# A minibinder against endo-1,4-beta-xylanase A

The target is endo-1,4-beta-xylanase A from Schizophyllum commune.

Target sequence: SGTPSSTGTDGGYYYSWWTDGAGDATYQNNGGGSYTLTWSGNNGNLVGGKGWNPGAASRSISYSGTYQPNGNSYLSVYGWTRSSLIEYYIVESYGSYDPSSAASHKGSVTCNGATYDILSTWRYNAPSIDGTQTFEQFWSVRNPKKAPGGSISGTVDVQCHFDAWKGLGMNLGSEHNYQIVATEGYQSSGTATITVT

Starting minibinder: MVKLISAKGKEVEVPEEFAKQVPVDIPSYVEVDGKVFVLRKREDGSLAVKLLPIPPAQRPGELPPEIAELFKELYELDQQ

Computed backbone of the complex, before any changes:
Amino acid sequence: SGTPSSTGTDGGYYYSWWTDGAGDATYQNNGGGSYTLTWSGNNGNLVGGKGWNPGAASRSISYSGTYQPNGNSYLSVYGWTRSSLIEYYIVESYGSYDPSSAASHKGSVTCNGATYDILSTWRYNAPSIDGTQTFEQFWSVRNPKKAPGGSISGTVDVQCHFDAWKGLGMNLGSEHNYQIVATEGYQSSGTATITVT
Amino acid sequence: MVKLISAKGKEVEVPEEFAKQVPVDIPSYVEVDGKVFVLRKREDGSLAVKLLPIPPAQRPGELPPEIAELFKELYELDQQ
């Protein structure tokens, strides 16, 4: 139940809203770079946000708003490349699950005055911008995370992360797809209103 | 056939064609019966699996049914 998956442009920004359909979620574009996502229903996975398509190898992304997850959630600069197919996350905040806990860290980087743990994970037979595929994920996870449960803001220099990943042998594909400030949930509830610039 | 090994050292065997798809030292998440596991390939080519008590905020990919059954068997061995 809720808002069907879609992509498009609102207020001059690209948006992507994706849901597996198993939970309840309302995604609303608010004009400009703003969106509101409210979700519940413990079995659903959903990801929504605003930014750019194509993304850029060099971009300073700012966001502000409120982020109130209850359970499993990420707030991230989130994107994809092709040639090769890579899903990437620069995680600014999260709920109950620390995404850096699942794997050996490949390294760390300091970007925008904060330290991020760097790791990779692999997705088997999972949803992607090219349908069901097997592909690698790249992560920078802010340590400490920005506090959820209220007002949140930040600036992310994507080149800082991408250069660090490259230095660790984690090579993005040559073709950027979308690059958004996204709220993601899985088996959780919450609400977020985020403005991207 | 390749060994799939639990955190407690229990083992089942999985088809080699499945194991070939798993990269060395890069973990993956998989779901069986609502439980999420971390899967990784060891340097010797065997597969290691560990249950995650708190799932990641991203739905894991689906395993082929015959592979999912082997994960179920391994999990049940671990519960003994």

All structures here are predicted, and every binding outcome is computed from them rather than measured.

## The binder's contact loops

In the first step, the binder is altered by I26D and A57V, and its predicted grip on the target stays about as it was. Binder I26 rests against target T121 and W122. Aspartate keeps those contacts and adds a salt bridge to target K106 and a hydrogen bond to S120, but lies near the like-charged E136.

In another loop, valine at 57 retains alanine's contacts with target N72, S73 and Y74, reaches E184, G185 and Y186, and moves its backbone hydrogen bond from Y74 to N45. The extra contacts bring no net gain, so the starting design remains the current lead.

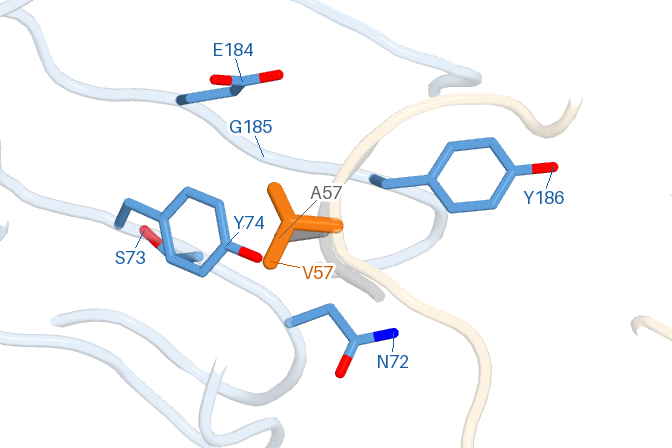
A57V beside target N72, Y74, E184 and Y186, with the old side chain gray, the new one orange and target residues blue. Only one of the repeated predictions is pictured each time, with dashes for its possible hydrogen bonds; a bond that most other predictions lack is treated as absent in the text.

It seems that A57P, placed in the current lead, is highly unfavorable to predicted binding. The variant cannot be reliably positioned on the target. Proline lacks an amide hydrogen and restricts the backbone, so it may disrupt the loop shape that lets binder A57 hydrogen-bond to target Y74.

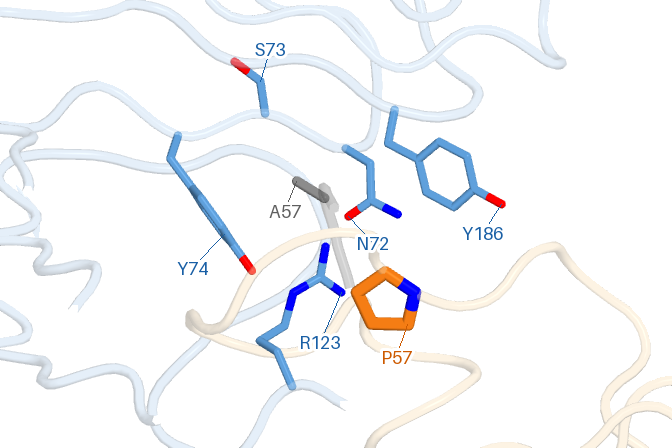
A57P laid onto the earlier pose, near target N72, S73 and Y74.

L63D is next, and the prediction marks it as probably a much worse binder. Binder L63, a loop residue, lies against the ring of target Y124, and with aspartate no dependable complex emerges. A short, charged side chain is plausibly a poor substitute for leucine on an aromatic surface.

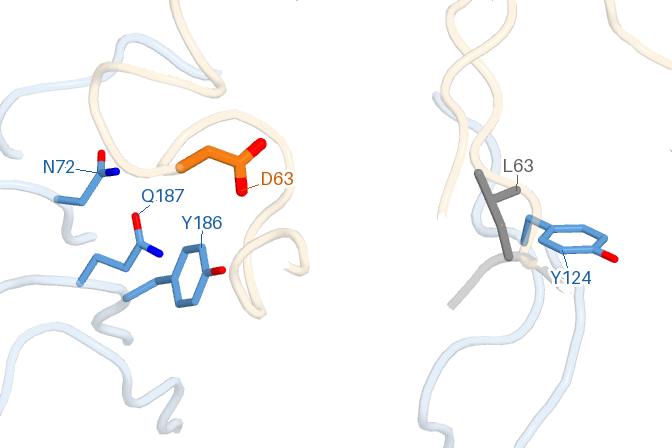
L63D laid onto the earlier pose, near target Y124 and Y186.

The variant carrying F18S and I26Q, set against the current lead, is predicted to be a far weaker binder. In the lead, loop residue F18 touches target Y124, while I26 meets target T121 and W122. Both become polar, and the binding mode is left uncertain. Lost hydrophobic contact is a likely cause, though neither substitution is tested alone.

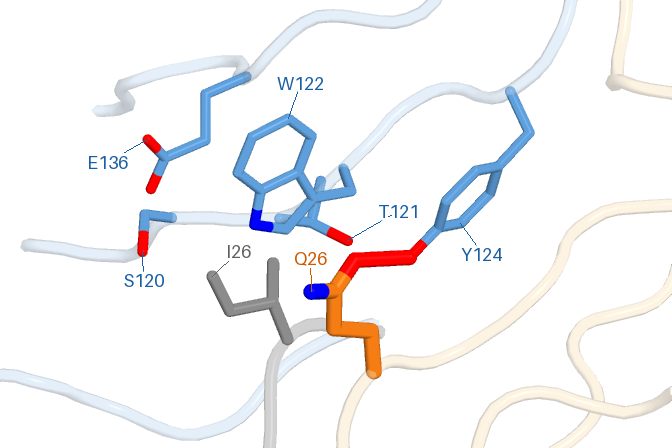
I26Q with target S120, T121, W122 and Y124.

## Around target A102 and A103

Introducing V38K is expected to leave binding essentially intact. On its binder strand, V38 only grazes target A102. The longer lysine hydrogen-bonds to that residue's backbone, as binder Y29 now does too. These bonds may do little more than replace bonds to water, and the substitution is not kept.

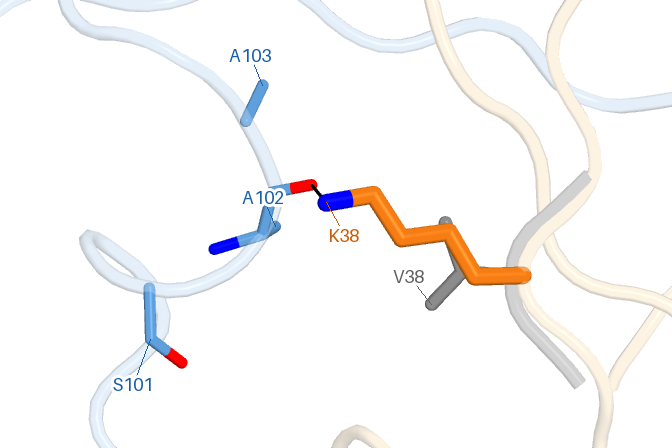
V38K beside target S101, A102 and A103.

With P27Y and E62F, the complex is predicted to form less readily. Binder P27 contacts target A103 and shares a backbone hydrogen bond with W122, while the backbone of binder E62 bonds to target N125. The variant has no trustworthy bound arrangement. Bulky rings might disturb either loop, but their effects cannot be separated.

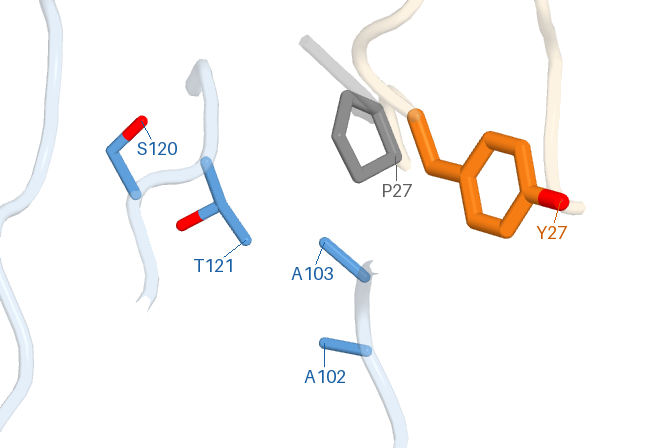
P27Y near target A102, A103, S120 and T121.

## At the target's aromatic side chains

The binder is altered by R59Y, and its modelled grip is greatly loosened. From its loop, binder R59 forms a salt bridge with target D20, hydrogen-bonds to the N43 backbone and lies against N45 and Y186. Its own backbone bonds to target N45 and R123. Tyrosine yields no convincing placement, suggesting that a rigid, neutral ring cannot stand in for a flexible cation here.

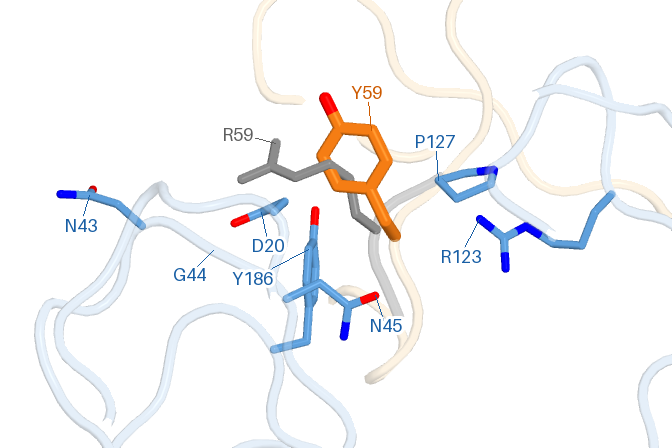
R59Y among target D20, N43, N45, R123 and Y186.

Placed in the current lead, V22Q appears strongly favorable to predicted binding. Valine in this binder loop contacts only target W122. Glutamine keeps that contact and extends to target Y124, both lying against it and hydrogen-bonding to it. Elsewhere, binder Y29 and L52 gain contact with target Y97.

Glutamine probably suits the site because its methylene groups can rest on aromatic surface while its amide finds a polar partner. This variant becomes the current lead.

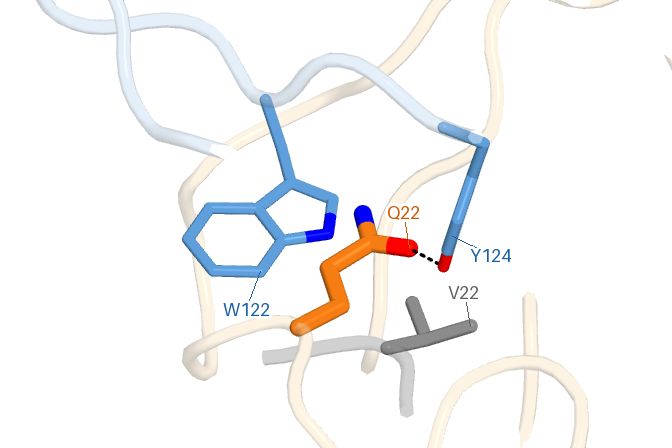
V22Q beside target W122 and Y124.

For R59F, the computed verdict is a probably much poorer binder. Phenylalanine can reproduce neither arginine's salt bridge to target D20 nor its side-chain hydrogen bond to N43, and no reliable complex is found. Together with the tyrosine result, this suggests that the site disfavors aromatic rings, with or without a hydroxyl.

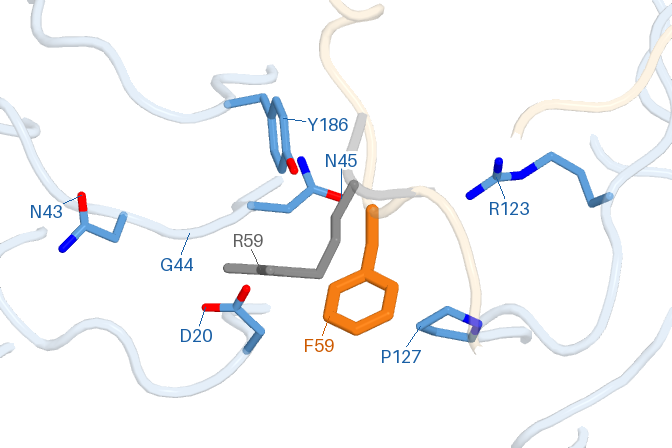
R59F among target D20, N43, N45, R123 and Y186.

## The loop facing target N72, Y74 and Y97

Set against the current lead, the variant with R40Q and A57G is a weaker binder in the prediction. Binder R40, on a strand, only brushes target A102, A103 and S104, and glutamine makes no lasting contact. Glycine at 57 gives up alanine's backbone hydrogen bonds to target N45 and Y74 and retains only glancing contacts.

Binder Y29 also loses target Y97, and binder E31 loses its hydrogen bond to target Y186, although new contacts appear elsewhere. A more flexible loop could explain the decline, but R40Q may contribute.

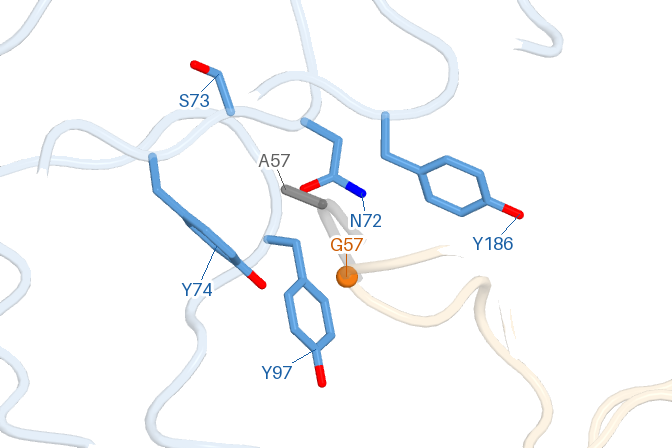
A57G near target N72, Y74, Y97 and Y186.

Introducing V38P and I54T is predicted to lower binding sharply. Binder I54 lies on target S96 and Y97, whereas the smaller threonine holds no steady contact. Proline at 38 forfeits only a faint touch on target A102, but may distort the binder's strand. Binder Y29 and E31 again lose their links to target Y97 and Y186. Either substitution could be responsible.

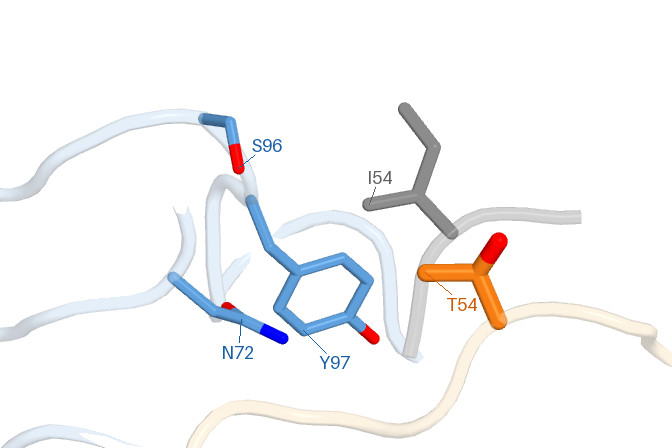
I54T beside target N72, S96 and Y97.

With P27V and A57Q, the modelled complex forms far less readily. Valine at 27 preserves proline's contacts with target A103 and W122. Glutamine at 57 leaves alanine's seat by target N72, S73 and Y74, touching Y97 instead and bonding to N72 through its backbone. Binder Q58 gains a hydrogen bond to target E184, while binder Y29 and E31 lose target Y97 and Y186. Glutamine may be too long for the original seat, although its effect is not isolated.

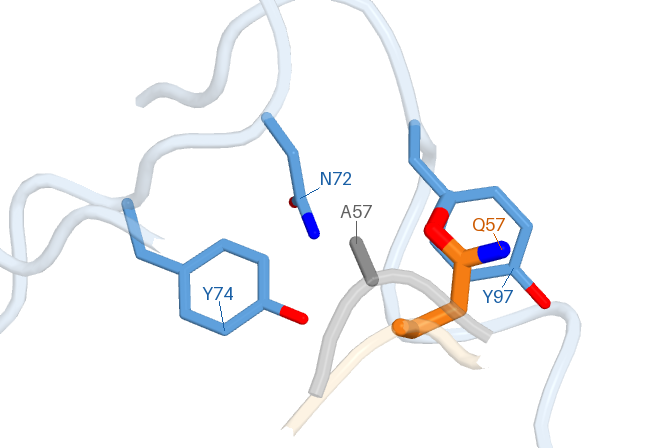
A57Q near target N72, Y74 and Y97, with the old binder laid onto the new pose.

## From target N45 to W122 and Y124

The binder is altered by R59K and E62K, and its predicted grip tightens. Lysine at 59 keeps the contacts with target N45 and Y186 and the backbone bonds to N45 and R123, but loses arginine's links to D20 and N43. Lysine at 62 makes the same backbone bonds to target N125 as glutamate.

The contacts do not explain the gain, which might reflect the binder's more positive charge. They do show that the salt bridge to target D20 is dispensable in this variant. Both substitutions pass into the current lead.

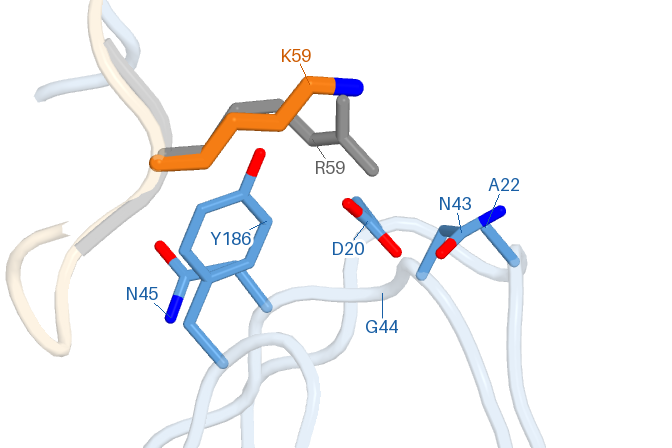
R59K among target D20, N43, N45 and Y186.

It seems that S28A and P56D, added to the current lead, are favorable to predicted binding. Alanine at strand position 28 lies against target W122 and Y124, as serine does. Aspartate at loop position 56 only skims target Y97, where proline makes firm contact. Binder V30 and L39 now reach target Y124, binder Y29 trades target Y97 for the A102 backbone, and binder E31 loses target Y186.

Broader nonpolar coverage of target Y124 may outweigh the losses, though neither substitution can take sole credit. Both are carried forward.

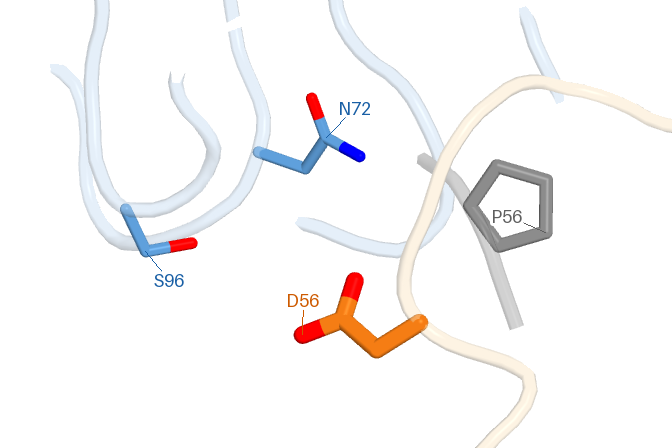
P56D near target N72 and S96, with the old binder laid onto the new pose.

Q22F with D78E is computed to give what is probably a far worse binder. Phenylalanine at 22 still touches target W122 and Y124 but cannot make glutamine's hydrogen bond. Position 78, in the binder's helix, has no steady target contact with either residue. The binder shifts on the target, and its A28 and L39 lose target Y124 while its Q21 gains that contact.

The lost hydrogen bond and added bulk at 22 are the likelier causes, in keeping with the V22Q result, though D78E is not excluded. The pair is not kept.

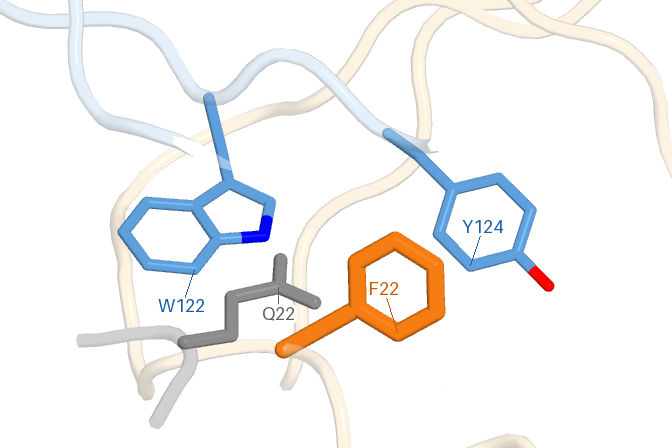
Q22F beside target W122 and Y124.

## The whole interface

The best design carries V22Q, S28A, P56D, R59K and E62K. It is predicted to bind far better than the starting design, and its interface is modelled with confidence.

Final sequence: MVKLISAKGKEVEVPEEFAKQQPVDIPAYVEVDGKVFVLRKREDGSLAVKLLPIPDAQKPGKLPPEIAELFKELYELDQQ

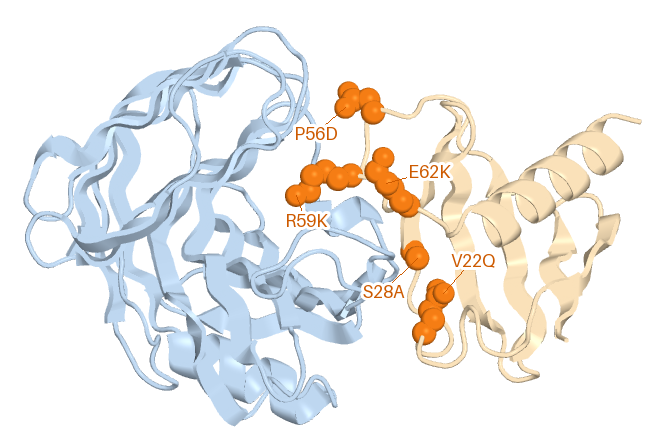
The final complex, with the target pale blue, the binder pale orange and side chains that differ from the start as orange spheres.

The predictions favor a binder that surrounds target W122 and Y124. The clearest preference is for glutamine at binder position 22, which touches both rings and hydrogen-bonds to the tyrosine. Around it, binder F18, P23, I26, A28, V30 and L39 supply nonpolar surface, P27 makes a backbone bond to target W122, and binder Y29 holds target A102.

In the binder's other main contact loop, the predictions favor a flexible, positive side chain at 59. In the final model, K59 lies against target N45, R123 and Y186 and forms a salt bridge with E184. Binder K62 contributes backbone hydrogen bonds. Position 57 suits alanine, with valine tolerated alongside I26D.

The substitutions to avoid most clearly are aromatic rings at binder position 59, proline at 57 and aspartate at 63. Paired substitutions also cast doubt on phenylalanine at 22, glycine or glutamine at 57, proline in the strand at 38, and small polar residues at 18 or 54. Added polar contacts with target K106 or A102 are no guarantee of better predicted binding.